Swaps in a minibinder against a GatB/YqeY domain-containing protein

The target was a GatB/YqeY domain-containing protein from Bacillota.

Target sequence, possibly a single domain of the protein: MSTIEKLRKDKMLAMKNKDKLKSGVISLMMSNILLEQKEKKRDLTDDEQIAFVKKELKETVDALEQTPKDRVETIEETKQKIEIIKSYLPEQISEEKLKEIIEKFMEENSLEKSNKSIGQIMKYMMAEYGKYTDGKTVNKIVQEIIGA

Starting minibinder sequence: SGDMSEEEREKLAYAIEMLALAAVYTAEAKRRGGPSEEDREDMEEIFDALEEELENEELKRIVRAIRRRFRSL

A model of the two together, with the target as the first chain:
Amino acid sequence: MSTIEKLRKDKMLAMKNKDKLKSGVISLMMSNILLEQKEKKRDLTDDEQIAFVKKELKETVDALEQTPKDRVETIEETKQKIEIIKSYLPEQISEEKLKEIIEKFMEENSLEKSNKSIGQIMKYMMAEYGKYTDGKTVNKIVQEIIGA
Amino acid sequence: SGDMSEEEREKLAYAIEMLALAAVYTAEAKRRGGPSEEDREDMEEIFDALEEELENEELKRIVRAIRRRFRSL
Repeated sequence: MSTIEKLRKDKMLAMKNKDKLKSGVISLMMSNILLEQKEKKRDLTDDEQIAFVKKELKETVDALEQTPKDRVETIEETKQKIEIIKSYLPEQISEEKLKEIIEKFMEENSLEKSNKSIGQIMKYMMAEYGKYTDGKTVNKIVQEIIGA
Repeated sequence: SGDMSEEEREKLAYAIEMLALAAVYTAEAKRRGGPSEEDREDMEEIFDALEEELENEELKRIVRAIRRRFRSL
């Protein structure tokens, strides 16, 4: 089942359950995917659809981080949105496993533990594991490995 | 006045969103060469929920006419 098909079914269920928060979050992701399909004049692959879900997650996490701490209701609502969005992503790779992957890649390619290697590591990691992690997390681990 | 109550506005929004969802189902089905049995069952659930939400018998008749058109697609 593709991501857009799952969103569509879950939209129906959220509507029937009168779950306005979930219905609204789903509608936004569906709209973004369908708009992009119209602009490209083709269907998106499932990987491309997942990329839109990850974009929505990042934007929602950024919004949480920018929300004043005294806005307790907004904070709780935004956290709920984040959990809903995450449920459409494949299981994310732990930081410990990411570190092992990055270290193995560096060893196999004789990459220095220096800033010179960052671009190649980021390119590889996002190309191979982009569905299962994010650039902020990978960069954090790379900085830890380099000693920065 | 002629203003809609919040409850009436919410029911209208619900109906619009359910019909929009049915339209998404139709569009996706056309790209795949027709609706699957699961698509048809999901569309029936959409219209069942819509008819249950609406209390006005004239609106129910309109929805049933729309439902008949979706069944023929």

All structures and binding outcomes here were computed predictions, with no experimental measurements behind them.

The first step put E17D and D42G into the binder, and predicted affinity for the target decreased sharply. Glu17, on the binder's first helix, had formed a salt bridge with target Lys11 and lain against Met15; Asp42, on the second helix, had paired with target Lys9 and touched Met12. The variant could not be placed reliably on the target. Aspartate has less reach than glutamate, and glycine both removes a side chain and tends to destabilize a helix, so either swap could have been responsible. The starting design remained the incumbent.

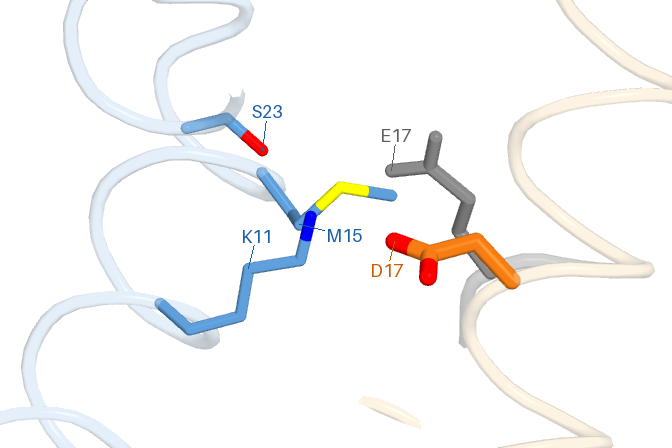
E17D laid onto the earlier design's pose, with the old side chain in gray, the new one in orange, and target Lys11, Met15 and Ser23 in blue. Here and below, any dashes link polar atoms that lie close in one sampled model; some don't hold up in repeat predictions, and the text doesn't count them.

With E38W in place, the target was predicted to be engaged about as well as by the incumbent. On the second helix, Glu38 had made a salt bridge to target Lys9, whereas the tryptophan leaned on target Glu5. The new packing may have roughly paid for the lost charge pair, and the swap was not kept.

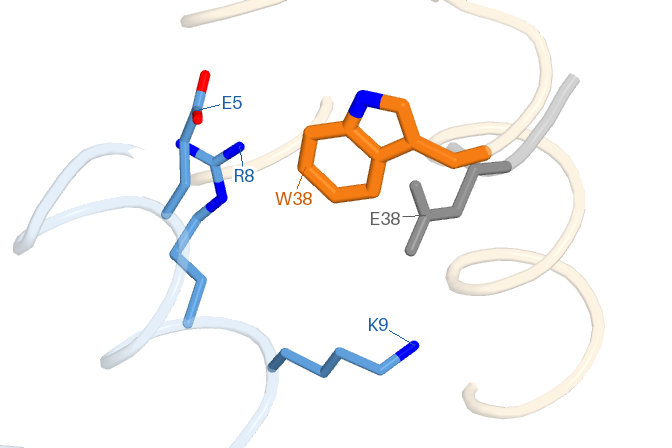
E38W beside target Glu5, Arg8 and Lys9.

In silico, the affinity of the Y25D, D42Y variant was on par with the incumbent's. Binder Tyr25, on the first helix, had rested against target Arg8; the aspartate formed salt bridges with Arg8 and Lys9 and lay against Lys9 and Met12. Position 42 made the opposite exchange, giving up its salt bridge for a tyrosine that covered target Lys9 and Met12 and hydrogen-bonded to the Lys9 backbone. A charge and a ring had in effect traded helices, perhaps with offsetting effects. Neither was carried forward.

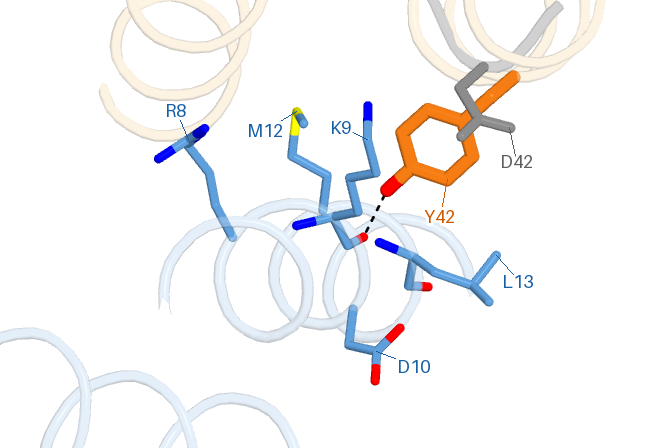
D42Y, with the old binder laid onto the new pose, near target Arg8, Lys9, Met12 and Leu13.

The next step combined Y25F and E28D, and predicted affinity decreased. Binder Tyr25 and Glu28 had both lain against target Arg8 from the first helix. One swap removed a hydroxyl and the other shortened an acidic side chain, but with no dependable model of the complex I could not trace the loss to either. The incumbent stood.

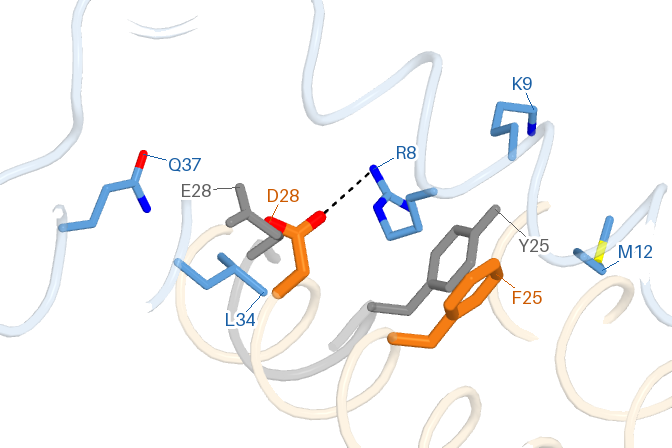
Y25F and E28D with target Arg8, Lys9, Met12, Leu34 and Gln37.

With E17L and D39V in place, modelled engagement of the target was worse than the incumbent's. Binder Glu17 had paired with target Lys11, and binder Asp39, on the second helix, with target Arg8. Again no trustworthy pose emerged. Leucine and valine cannot balance those positive charges, which offered a plausible explanation without separating the swaps. Both were dropped.

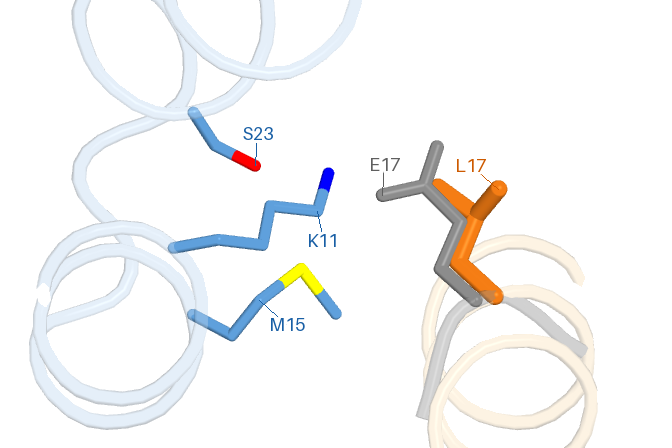
E17L laid onto the earlier design's pose, near target Lys11, Met15 and Ser23.

The computed affinity of the V24G, R31K variant improved over the incumbent's. Both positions lay on the first helix. Val24 had pressed against target Arg8, which glycine hardly reached, while Lys31 preserved the arginine's salt bridge to target Asp43. The binder also shifted: its Met18 and Tyr25 came onto target Met12, and Tyr25 onto target Lys9 as well. Binder Arg32 moved clear of the like charge of target Arg8, while binder Glu10 and Tyr14 let go of target Lys20 and Lys18, respectively. Removing the valine may have let the helix settle toward Met12, though neither swap was tested alone. This variant became the incumbent.

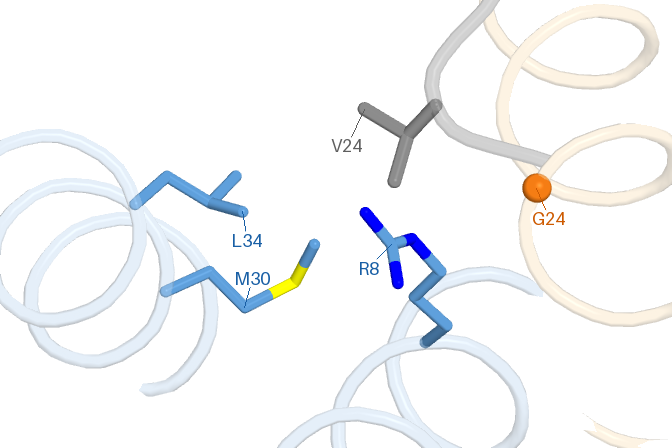
V24G facing target Arg8, Met30 and Leu34.

G2D and A22I came next, and predicted affinity increased. Binder position 2 sat in a loop and had no lasting contact with the target as either residue. On the first helix, Ala22 had only grazed target Met12, whereas isoleucine packed against it; binder Glu45 also gained contact with target Lys16. More hydrocarbon around a methionine seemed the likelier source of the gain, but a contribution from the loop could not be excluded. Both swaps were carried forward.

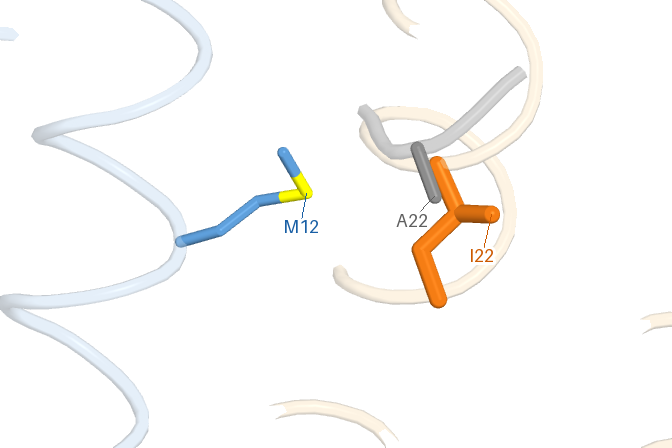
A22I next to target Met12.

With Y25L and K31R in place, the target was engaged about as well as by the incumbent, according to the prediction. Leucine retained the tyrosine's packing against target Lys9 and Met12 and lost that against Arg8, suggesting that the ring was dispensable. Binder position 31 held no persistent contact as lysine or arginine in this comparison, so its bridge to target Asp43 looked intermittent. The incumbent was unchanged.

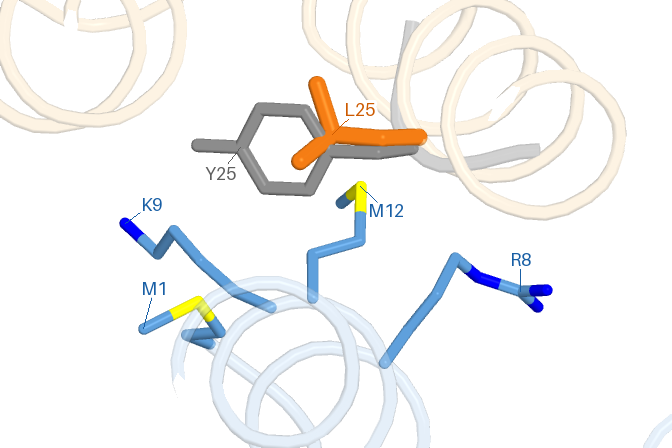
Y25L among target Met1, Arg8, Lys9 and Met12.

In silico, E28K left affinity level with the incumbent's. Binder Glu28 had lain against target Glu5, putting like charges close together. Lysine kept the packing, removed that apparent repulsion and added a salt bridge to target Asp43. The contacts did not explain why this brought no gain, although exposed charge pairs are often worth little in water. The swap was not retained.

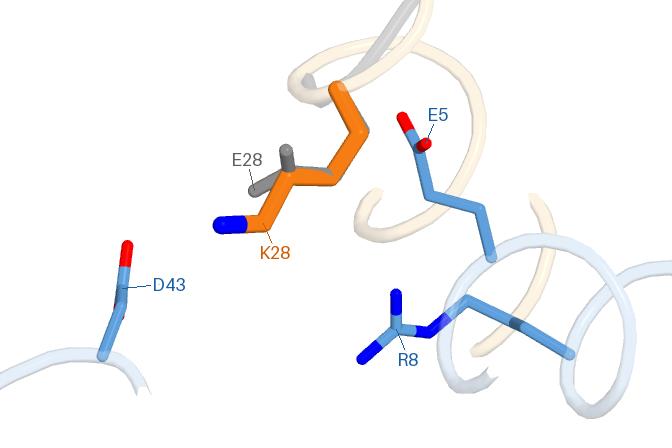
E28K with target Glu5, Arg8 and Asp43.

The D42F variant's predicted affinity for the target increased. Binder Asp42 had touched target Lys9 and Leu13 and formed a salt bridge with the lysine. Phenylalanine gave up the bridge but spread across Lys9, Met12 and Leu13. Some packing was lost elsewhere: binder Tyr25 left target Arg8, binder Met43 left target Met12, and binder Ile46 left target Leu13. Because this swap came alone, the gain belonged to it. I inferred that the methionine, the leucine and the lysine's aliphatic stem made a greasy patch better suited to a ring than to a carboxylate. Phe42 joined the incumbent.

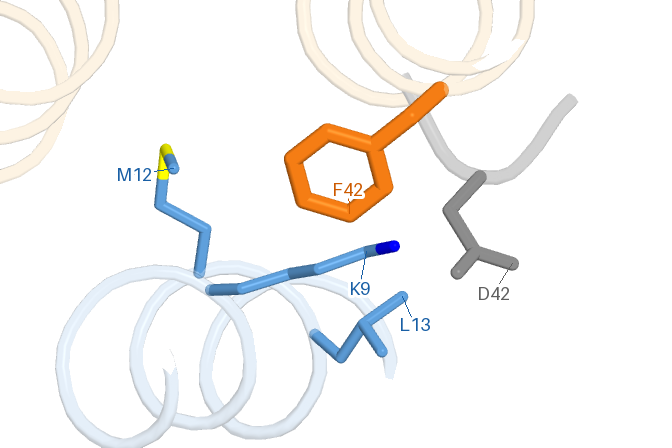
D42F against target Lys9, Met12 and Leu13.

With F42S in place, the target was predicted to be engaged less well than by the incumbent. Serine scarcely reached target Lys9 and no longer covered Met12 or Leu13. Binder Asp39 took over from Glu38 as the partner of target Lys9, and binder Tyr25 and Arg32 gained packing on target Arg8 and Glu5, respectively. These adjustments apparently could not replace the buried nonpolar surface, and the phenylalanine stayed.

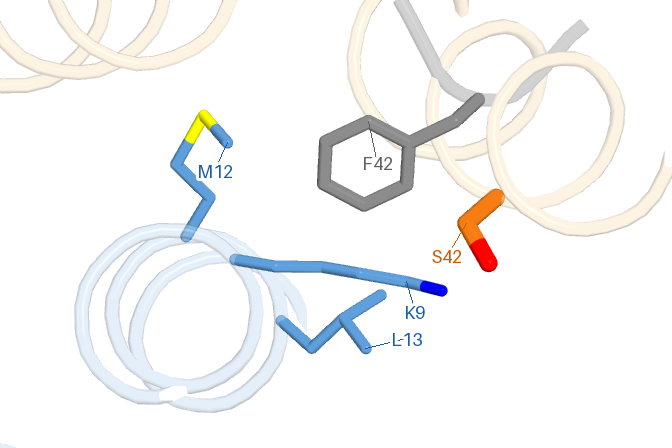
F42S with target Lys9, Met12 and Leu13.

The computed affinity of the E38K, F42D variant declined relative to the incumbent's. The restored Asp42 paired with target Lys9 and touched Leu13 but missed Met12. Binder Lys38 lost the glutamate's salt bridge and only brushed target Lys9, now a like charge. New bridges from binder Asp39 to target Lys9 and from binder Glu45 to target Lys16 did not rescue the variant. This fitted a preference for a hydrophobe at position 42, though the charge reversal may have contributed. Neither swap was kept.

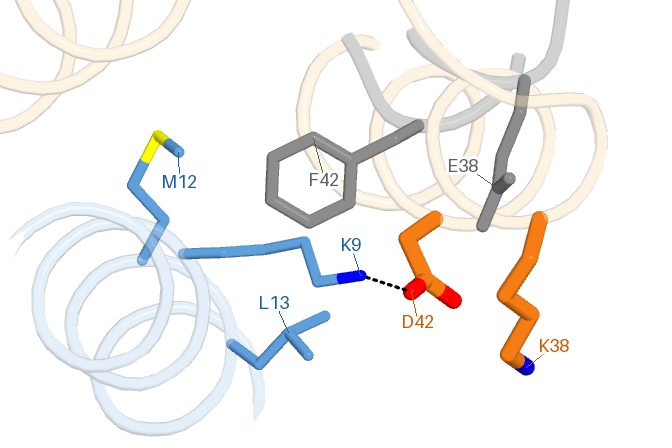
F42D and E38K near target Lys9, Met12 and Leu13.

The T26I variant's predicted affinity was maintained. Although adjacent to Tyr25 on the binder's first helix, position 26 made no sustained contact with the target as threonine or isoleucine. The added hydrocarbon presumably had no target surface to cover, and the incumbent kept its threonine.

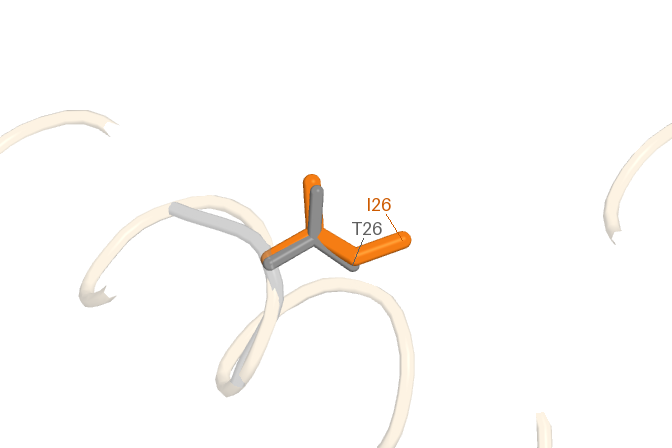
T26I, with no target residue close enough to be drawn.

With E28R and E45Y in place, modelled engagement was worse than the incumbent's. Arginine removed the like-charge pairing with target Glu5 but merely skimmed Ile4, Glu5 and Gln37. On the second helix, Tyr45 lay along target Lys16, which the glutamate had hardly touched. Meanwhile target Lys9 lost both its packing with binder Tyr25 and its salt bridge with binder Glu38. Those indirect losses may have outweighed the tyrosine's new contact, and the pair was discarded.

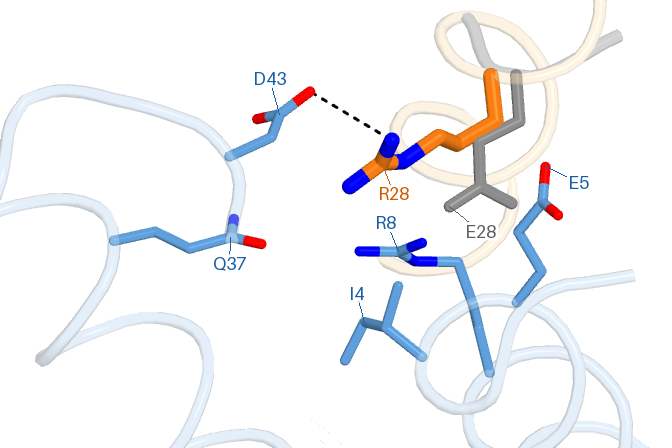
E28R near target Ile4, Glu5, Arg8, Gln37 and Asp43.

In silico, the affinity of the E17Y, I46D variant fell far below the incumbent's. Binder Glu17 had held target Lys11 and Met15, while Ile46, on the second helix, had packed against target Met12 and Lys16. The variant adopted a different pose. Its Tyr17 lay on target Leu28 and Asn32, hydrogen-bonding to the latter, and its Asp46 paired with target Lys11 and hydrogen-bonded to Ser27. Taking away the lysine's original partner while putting a charge beside Met12 probably undermined the old arrangement, and the new polar contacts seemed a poor substitute. Both swaps were rejected.

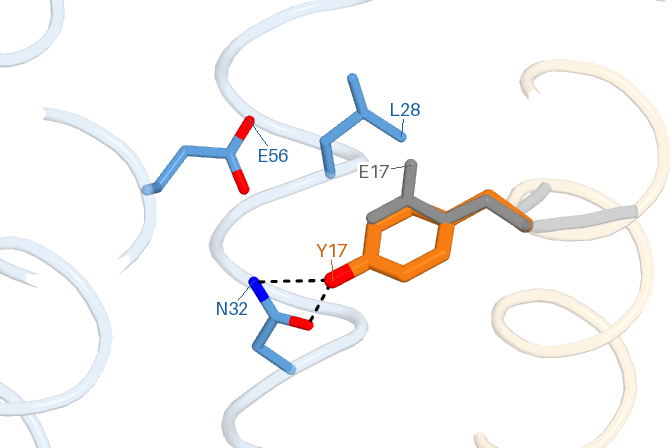
E17Y, with the old binder laid onto the new pose, near target Leu28, Asn32 and Glu56.

In the step that paired Y25F with L54I, predicted affinity held steady. Phenylalanine lay on target Lys9 and Met12 as tyrosine had, and binder position 54, in a loop, had no regular contact either way. Added packing of binder Glu28 on target Arg8 and binder Met43 on target Met12 made no evident difference. The tyrosine hydroxyl thus appeared unnecessary, which cast some suspicion on E28D in the earlier pairing with Y25F, although the background had since changed. The incumbent was retained.

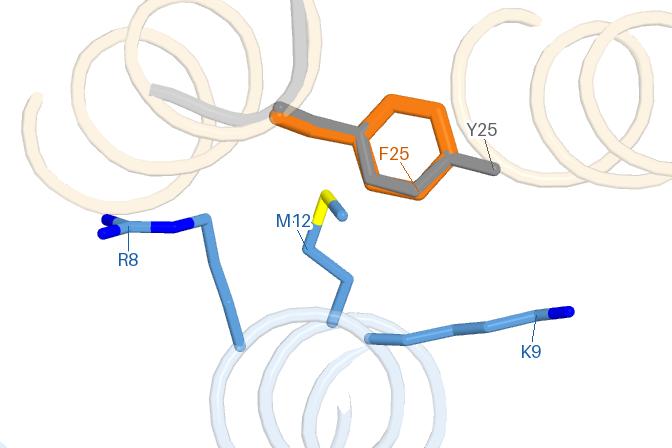
Y25F beside target Arg8, Lys9 and Met12.

With R32K and F42I in place, the binder was expected to engage the target about as well as the incumbent did. Lys32, on the first helix, preserved the salt bridge to target Glu5. Ile42 contacted only target Leu13, but binder Met43 and Ile46 picked up target Met12 and Leu13, respectively, and binder Asp39 replaced Glu38 opposite target Lys9. An aliphatic side chain could apparently serve at position 42, perhaps because its neighbors shared the packing. The swaps were not adopted.

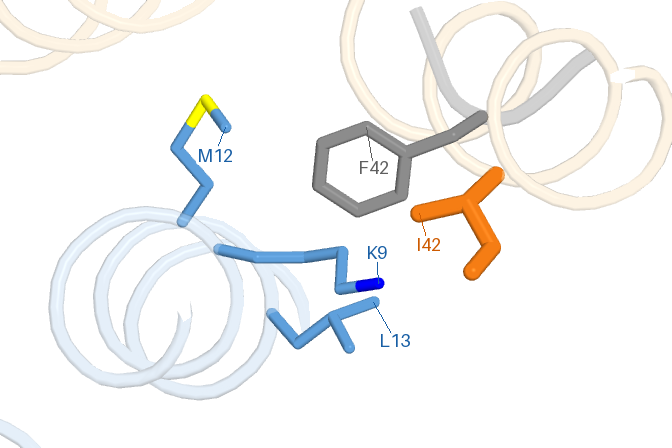
F42I with target Lys9, Met12 and Leu13.

The I46W variant's computed affinity declined steeply relative to the incumbent's. Tryptophan touched target Met12 and Lys16 just as isoleucine had, and the only contact lost was between binder Met18 and target Met12. That hardly accounted for so large a drop. My guess was that the bulky indole crowded the side chains around the target methionine. Ile46 stayed.

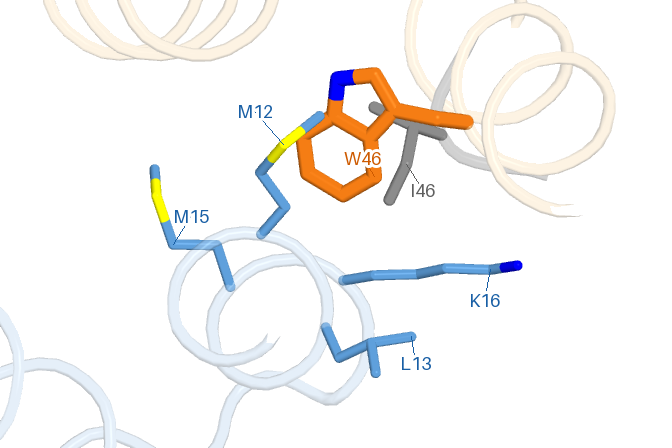
I46W among target Met12, Leu13, Met15 and Lys16.

The best design overall carried G2D, A22I, V24G, R31K and D42F. It was predicted to bind far better than the starting design, and its interface was modelled with confidence.

Final minibinder sequence: SDDMSEEEREKLAYAIEMLALIAGYTAEAKKRGGPSEEDREFMEEIFDALEEELENEELKRIVRAIRRRFRSL

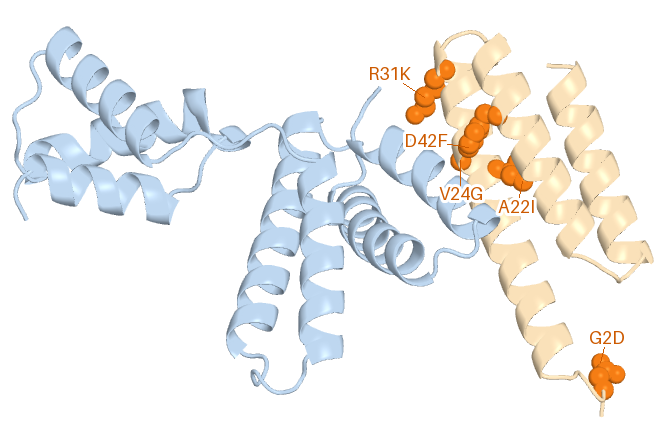
The whole final complex, with the target in pale blue, the binder in pale orange and the side chains that differ from the start as orange spheres.

What the predictions favored was a close hydrophobic fit around target Met12, extending to Leu13 and Met15. The binder's Met18, Leu21, Ile22 and Tyr25 met Met12 from the first helix, and Phe42 and Ile46 from the second, while its Tyr14, Glu17 and Met18 covered Met15. The clearest preference was for a substantial hydrophobe at binder position 42: phenylalanine beat aspartate and serine, and isoleucine matched it in a paired swap, although tyrosine brought no gain alongside Y25D. Isoleucine suited position 46, and isoleucine at 22 and glycine at 24 each belonged to a favored pair. Position 25 was more forgiving, accepting leucine or phenylalanine in the later designs.

Around that center, the favored design set binder Glu17, Glu38 and Glu53 against target Lys11, Lys9 and Lys18, respectively, with a basic residue at 32 facing target Glu5 and, less consistently, one at 31 facing target Asp43. Glu17 looked worth preserving, since every variant lacking it did worse, though it was never changed alone. An extra salt bridge from position 28, or added hydrocarbon away from the target, bought no predicted affinity. The predictions argued against a small polar residue at 42, against tryptophan and probably a negative charge at 46, and against stripping away together the acids that faced the target's basic side chains.